# Editing a nanobody against an EF-Tu-like domain

The binder covers a stretch of beta strands and neighbouring loops on its target, a translation elongation factor EF-Tu-like domain-containing protein. This surface mixes aromatic and small hydrophobic side chains with polar and charged ones. Every structure and binding outcome here is computed, not measured.

Target: MPEEKIGSVFDYFAKIGVAAVRIEEGTLRVGDTIHIKGHTTDFTQQVTSMQIEKQPVEEAKPGDEVGIKVEDRVRRGDKVYKVIE

Starting nanobody: EVQLVESGGGLVQPGGSLRLSCAASGVTFPNYLMGWFRQAPGKGREFVATHLNVNGRYRTNYADSVKGRFTISRDNAGNSVYLQMNSLRAEDTAVYYCLFAEADGSTKFGFYEYWGQGTQVTVSS

The two are predicted to dock like this:
Amino acid sequence: MPEEKIGSVFDYFAKIGVAAVRIEEGTLRVGDTIHIKGHTTDFTQQVTSMQIEKQPVEEAKPGDEVGIKVEDRVRRGDKVYKVIE
Amino acid sequence: EVQLVESGGGLVQPGGSLRLSCAASGVTFPNYLMGWFRQAPGKGREFVATHLNVNGRYRTNYADSVKGRFTISRDNAGNSVYLQMNSLRAEDTAVYYCLFAEADGSTKFGFYEYWGQGTQVTVSS
């Protein structure tokens, strides 16, 4: 399936299962499918909720630092791709 | 503790309508995302609709597959979210899950995500 790189993980909060992702390209929305890939990381999930600066959002754009609930452990430097249908 | 209770699912003929409700209790923050996701047998979870409320302003968003047929709405008290489903099709058959998400208010990236147990919608002649 085609994918576009949209950003990377810069932090991970294991207790609450949240990845901090810097958006570098494109637009990420609730409902999008993302592929998180790194040296020890390779999984796909749907974005169920996001937050920016202590506020819930449904959309994240380049330059945003967004918290995303993740289904598995991620690591700093993991790449985040948006799966294009 | 936030609890979500879905209701309104059932069996309906193609072309029919159902109205799903999601009652939230224990909600303490005015800024939230509420919405619906669905999962058909053997498939992954699929986005349906969201209602985002921040500082008294709100937006709704829909998956392309349901635009023009489904409407998400909220009661005036903000404790319940509804999904009006019209012109139902066999491919709408799924368990529908209510989602509630809110920031924790104290940390930059901390937030809570709550799910209901789901309500079955079956569209069959």
């Amino acid at each position: 399936m085609p994918e576009e790189k949209i950003g990377s993980v810069f932090d991970y909060f294991a207790k609450i299962g949240v990845a901090a992702v810097r958006i570098e390209e494109g637009t990420l929305r609730v409902g999008d499918t993302i592929h998180i890939k790194g040296h020890t990381t390779d999984f796909t999930q749907q974005v169920t909720s996001m937050q920016i600066e202590k506020q819930p959002v449904e959309e994240a754009k380049p330059g945003d630092e967004v918290g995303i609930k993740v289904e598995d452990r991620v690591r700093r430097g993991d790449k985040v791709y948006k799966v294009i249908e | 503790e936030v609890q979500l209770v879905e209701s309104g699912g059932g069996l309906v003929q193609p072309g029919g309508s159902l109205r799903l409700s999601c009652a939230a209790s224990g909600v303490t923050f005015p800024n939230y995302l509420m919405g619906w996701f669905r999962q058909a047998p053997g498939k992954g979870r699929e986005f349906v609709a969201t209602h985002l409320n921040v500082n008294g302003r709100y937006r709704t968003n829909y998956a392309d597959s349901v635009k023009g047929r489904f409407t998400i709405s909220r009661d005036n008290a903000g404790n319940s979210v509804y999904l009006q489903m019209n012109s139902l099709r066999a491919e709408d058959t799924a368990v529908y899950y209510c989602l509630f998400a809110e920031a924790d208010g104290s940390t930059k990236f901390g937030f809570y995500e709550y799910w209901g147990q789901g309500t079955q919608v079956t569209v069959s002649s």

Numbering is sequential along each chain, not an antibody scheme. All edits are to the binder, whose variable loops are CDR1, CDR2 and CDR3.

## Step 1

Q: What follows from changing tyrosine 32 to alanine in CDR1 and phenylalanine 109 to tyrosine in CDR3?

A: The pair is predicted to weaken binding. Tyr109 hydrogen-bonds to target Glu65 but loses contact with Val66, Gly67 and Gln51, while binder Lys108 loses its Glu65 salt bridge. Ala32 gives up a light touch on target Pro56. Either edit could be responsible.

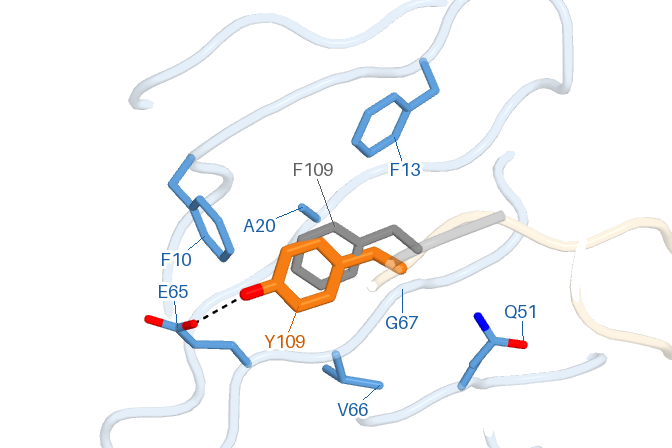
Phenylalanine 109 to tyrosine near target Phe10, Phe13 and Glu65, with the old side chain gray, the new orange and target residues blue. Each close-up shows one of several predicted models, with close polar atoms joined by dashes; a bond that most other predictions lack is treated as absent in the text.

## Step 2

Q: How do tyrosine 32 to arginine and leucine 33 to aspartate fare in CDR1?

A: They are predicted to diminish binding sharply, and no reliable complex emerges. Both original residues graze target Pro56, and Leu33 also brushes Val57 and Glu58. Aspartate there might be repelled by the glutamate.

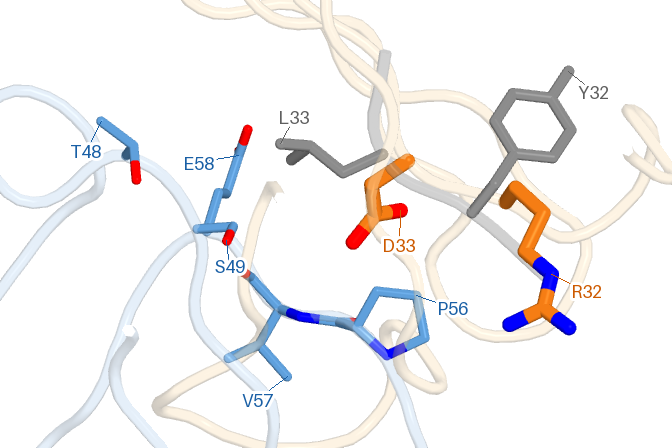
Tyrosine 32 to arginine and leucine 33 to aspartate, overlaid on the earlier pose near target Pro56 and Glu58.

## Step 3

Q: What does threonine 107 to valine do in CDR3?

A: It is predicted to be harmless, with no clear gain, and is not kept. Threonine only skims target Gln51 and Lys54, and the similarly sized valine makes no lasting contact, so the hydroxyl seems dispensable.

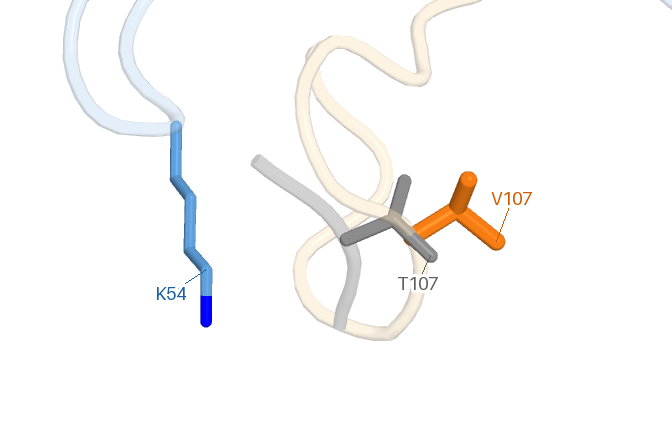
Threonine 107 to valine beside target Lys54.

## Step 4

Q: What about leucine 99 to valine, serine 106 to aspartate and phenylalanine 111 to serine, all in CDR3?

A: The trio is predicted to be very harmful, leaving the pose uncertain. Leu99 and Ser106 have only marginal contacts, but Phe111 lies across target Val18, Ser49, Gln51 and Gly67 through Lys69. A small polar serine probably cannot cover that patch, though it is not tested alone.

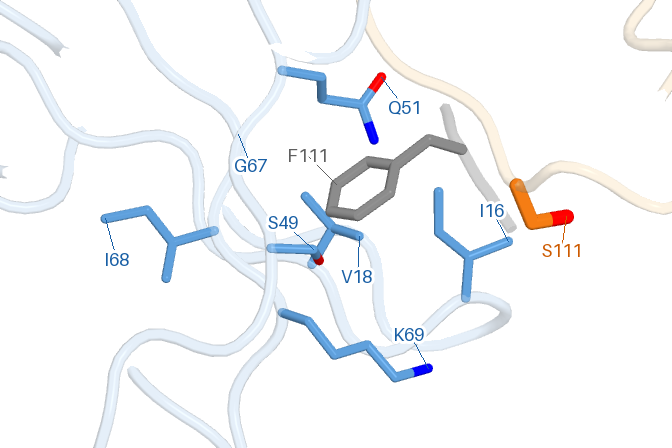
Phenylalanine 111 to serine near target Val18, Ser49 and Ile68.

## Step 5

Q: Do asparagine 31 to aspartate in CDR1 and lysine 108 to arginine in CDR3 matter?

A: Binding is predicted to stay about the same, and neither is kept. Asp31 adds a hydrogen bond to target Gln55. Arg108 adds a salt bridge to Glu53 but loses a backbone bond to Gln51. Exposed polar contacts compete with water, which may limit their value.

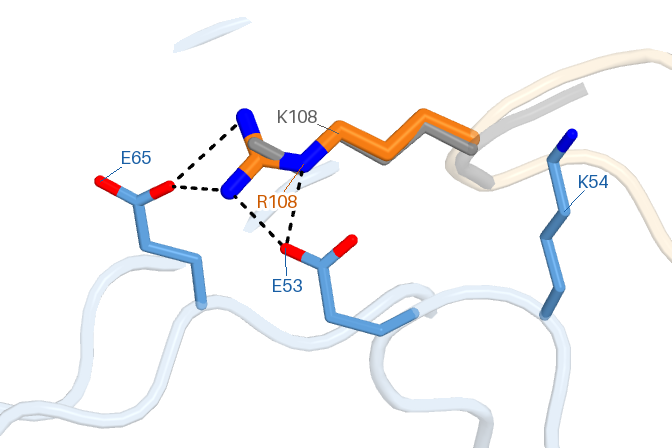
Lysine 108 to arginine near target Glu53 and Glu65.

## Step 6

Q: How does CDR3 take alanine 103 to threonine, phenylalanine 111 to valine and glutamate 113 to leucine?

A: The set is predicted to weaken binding greatly, with no dependable pose. Leucine cannot reproduce Glu113's hydrogen bonds to target Thr48 and Ser49, valine may be too short for Phe111's patch, and threonine may crowd target Lys54, where Ala103 rests.

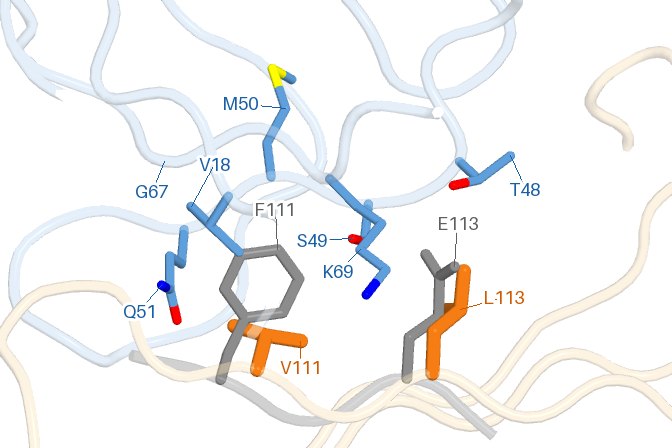
Phenylalanine 111 to valine and glutamate 113 to leucine near target Thr48, Ser49 and Lys69.

## Step 7

Q: What comes of tyrosine 32 to leucine and glutamate 113 to aspartate?

A: A large drop in binding is predicted. Leu32 grazes target Pro56 just as tyrosine does. Asp113 still meets target Lys69 but loses the hydrogen bonds to Thr48 and Ser49, suggesting that reach matters here as well as charge.

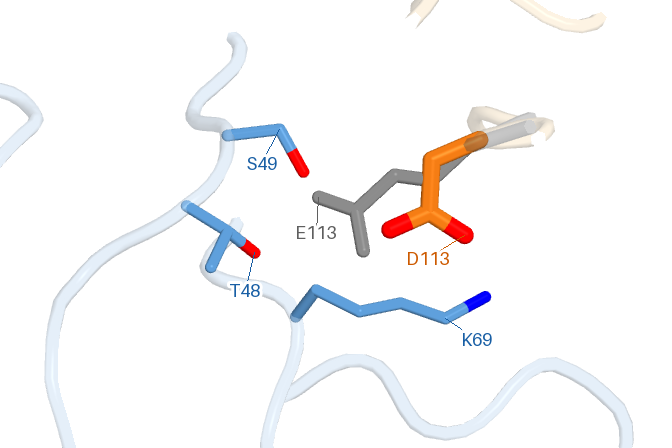
Glutamate 113 to aspartate near target Thr48, Ser49 and Lys69.

## Step 8

Q: What happens with phenylalanine 111 to isoleucine alone?

A: This edit is predicted to boost binding, and the variant becomes the running best. Ile111 makes fewer contacts in this model, settling on target Ser49, Met50 and Gln51. Meanwhile, binder Tyr112 reaches target Ile16, and Glu113 bonds to Ser49's backbone. A sizeable aliphatic side chain may let CDR3 seat better than a ring does.

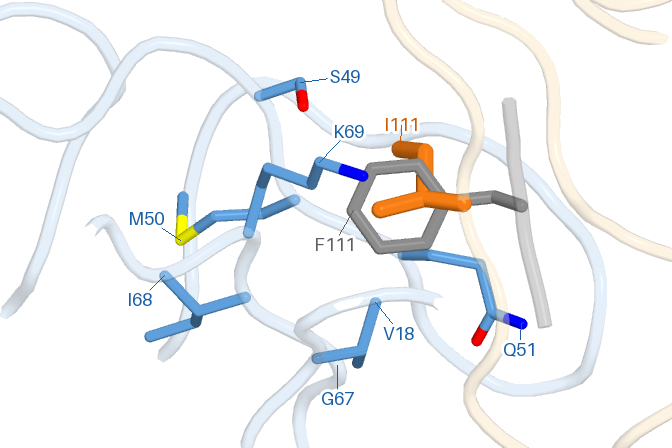
Phenylalanine 111 to isoleucine near target Ser49, Met50 and Gln51.

## Step 9

Q: What do alanine 101 to phenylalanine and alanine 103 to glycine do in CDR3?

A: They are predicted to be strongly harmful. Phe101 extends a slight touch on target Ser49 to Thr48, Met50 and Pro56, but Gly103 trades packing on Gln51, Lys54 and Gln55 for a backbone bond. The new contacts of binder Tyr112 and Glu113 vanish, perhaps because the ring displaces the loop.

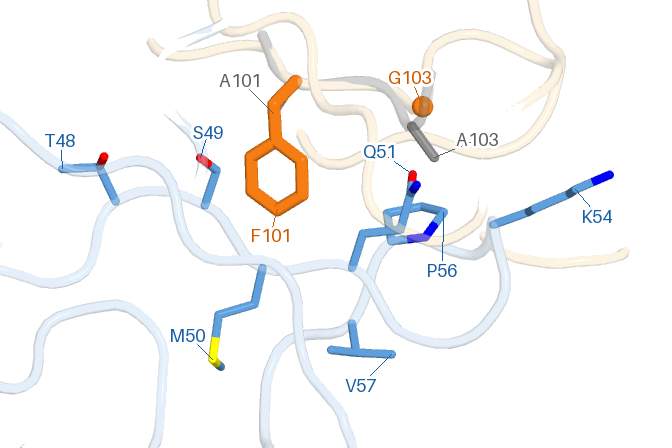
Alanine 101 to phenylalanine and alanine 103 to glycine near target Ser49, Gln51 and Lys54.

## Step 10

Q: How about arginine 59 to glycine in CDR2 with leucine 99 to phenylalanine?

A: Together they are predicted to diminish binding. Glycine removes a positive charge lying loosely beside target Glu58. Phe99 only brushes target Thr48, which leucine sits against, so the ring may fit poorly.

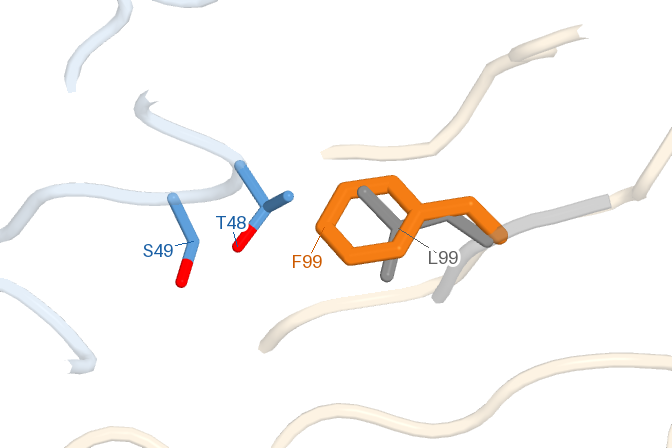
Leucine 99 to phenylalanine near target Thr48 and Ser49.

## Step 11

Q: And if leucine 99 to phenylalanine comes with leucine 52 to threonine in CDR2?

A: This pairing is predicted to weaken binding severely. Phe99 again loosens its hold on target Thr48. Thr52 exchanges packing along target Pro56, Val57 and Glu58 for a hydrogen bond to Glu58, and losing that nonpolar cover plausibly explains the steeper fall.

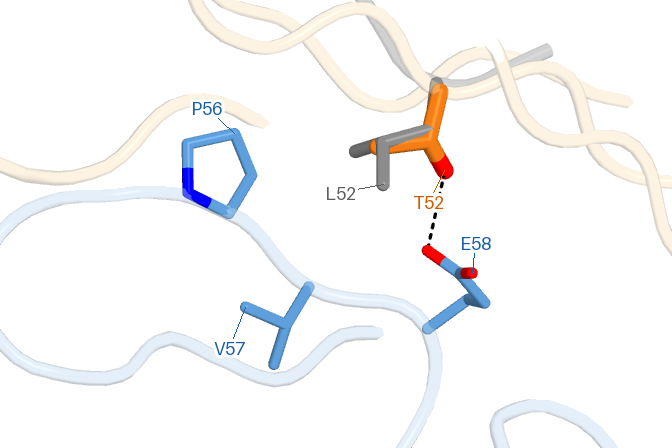
Leucine 52 to threonine near target Pro56, Val57 and Glu58.

## Step 12

Q: What results from aspartate 104 to asparagine, phenylalanine 109 to tyrosine and glycine 110 to proline in CDR3?

A: The combination is predicted to strengthen binding and becomes the running best. Tyr109 stays against target Phe10, Phe13 and Ala20 while hydrogen-bonding to Glu65. Pro110 gives up a backbone bond to target Gln51, leans on Lys54 and may stiffen the loop. Position 104 stays off the target. Tyr109 also appears in step 1, so its value may depend on its companions.

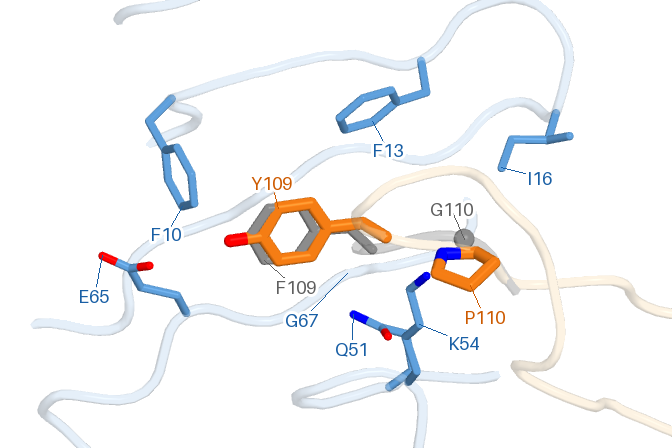
Phenylalanine 109 to tyrosine and glycine 110 to proline near target Phe13, Lys54 and Glu65.

## Step 13

Q: What is the effect of threonine 50 to tryptophan in CDR2?

A: It is predicted to diminish binding greatly. Trp50 presses on target Val30 and Glu58, which threonine merely skims. However, binder Phe47 loses Val30, and Gly105 and Thr107 lose backbone bonds to target Lys54. The bulky ring probably shifts the whole binder.

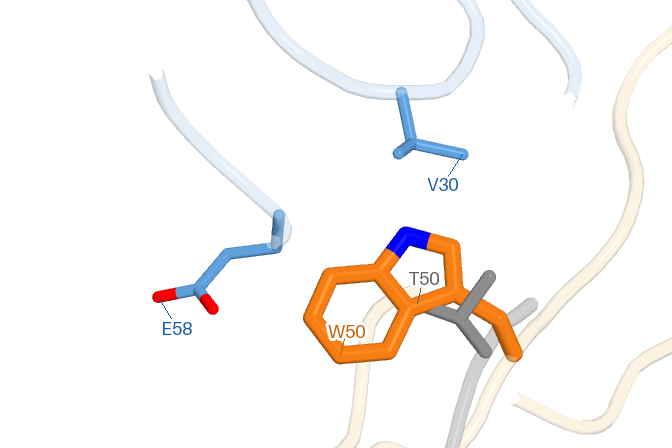
Threonine 50 to tryptophan near target Val30 and Glu58.

## Step 14

Q: How do alanine 101 to glutamine, glycine 105 to tyrosine and serine 106 to threonine fare in CDR3?

A: They are predicted to be markedly harmful. Gln101 bonds to target Met50's backbone and Tyr105 adds packing on Lys54, while Thr106 drifts from it. Binder Ala103 loses its contacts with Gln51, Lys54 and Gln55. As in step 9, added bulk may distort the loop.

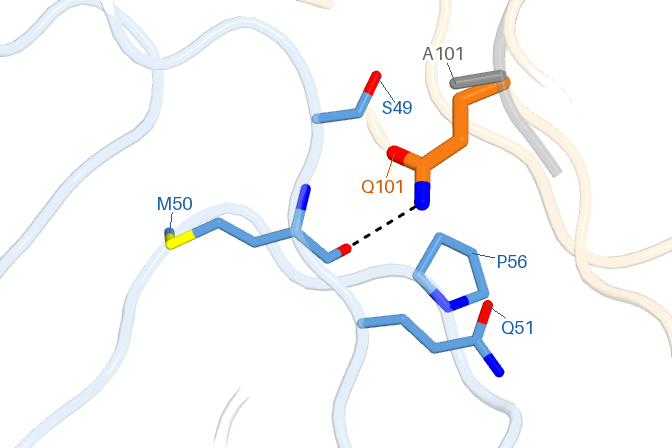
Alanine 101 to glutamine near target Ser49, Met50 and Pro56.

## Step 15

Q: What about threonine 107 to valine with isoleucine 111 to leucine?

A: The pair is predicted to be helpful and becomes the running best. Val107 retains the backbone bond to target Lys54. Leu111 keeps target Ser49 through Gln51, Ile68 and Lys69, but drops Val18 and Gly67, which Ile111 touches in the preceding design. These contacts do not explain the gain.

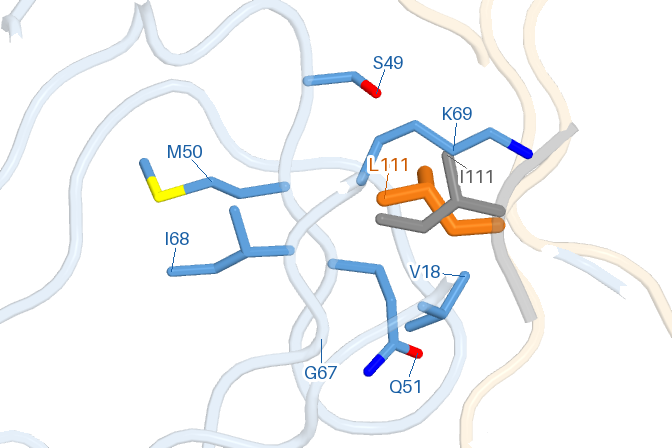
Isoleucine 111 to leucine near target Met50, Ile68 and Lys69.

## Step 16

Q: What follows from valine 54 to aspartate in CDR2 and tyrosine 112 to isoleucine in CDR3?

A: These edits are predicted to weaken binding and are not kept. Asp54 loses valine's light contact with target Gln55 and Pro56, and Ile112 lacks tyrosine's packing on Ile16. Both losses plausibly loosen the edges of the interface.

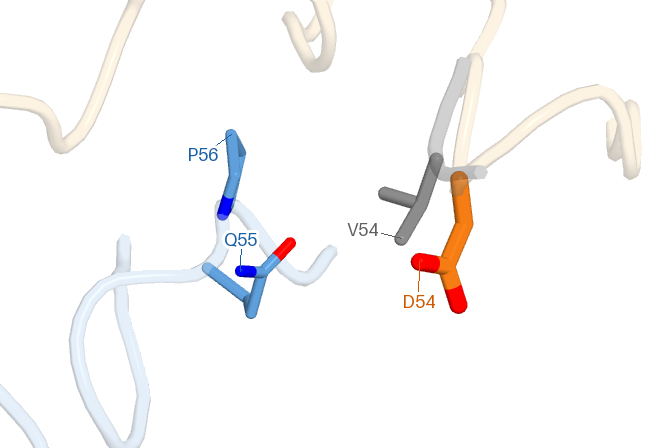
Valine 54 to aspartate near target Gln55 and Pro56.

## What the target wants

The overall best comes from step 15 and carries Asn104, Val107, Tyr109, Pro110 and Leu111. It is predicted to bind far better than the start, with a confidently modelled interface.

Final nanobody: EVQLVESGGGLVQPGGSLRLSCAASGVTFPNYLMGWFRQAPGKGREFVATHLNVNGRYRTNYADSVKGRFTISRDNAGNSVYLQMNSLRAEDTAVYYCLFAEANGSVKYPLYEYWGQGTQVTVSS

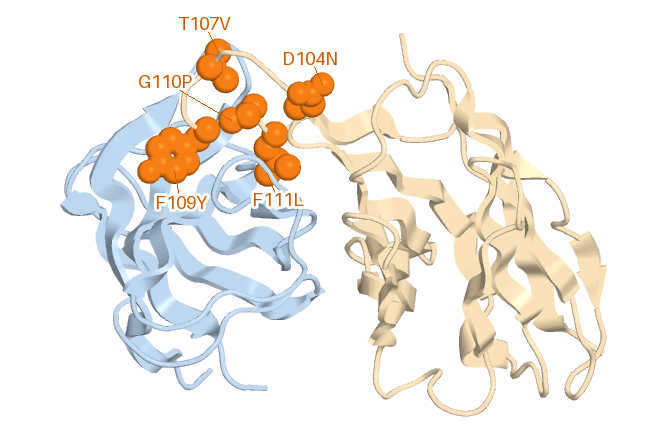
The final complex, with the target pale blue, the binder pale orange and side chains that differ from the start as orange spheres.

The predictions favor an interface centred on CDR3: an aromatic ring at 109 against target Phe10 and Phe13, leucine or isoleucine at 111 over Ser49 through Gln51, and glutamate at 113 reaching Thr48 and Ser49. Pro110 suits target Lys54, and Tyr112 suits Ile16. Binder Leu52 covers target Pro56 through Glu58, and Leu99 meets Thr48. The untested framework residues Phe37, Phe47 and Trp115 add packing, while Arg45 pairs with target Glu71.

The predictions disfavor tryptophan at binder position 50. Less certainly, because the edits come in groups, they disfavor bulk at 99 or 101, small side chains at 111, and a shorter or nonpolar residue at 113. New contacts appear to be a poor bargain when they displace existing packing.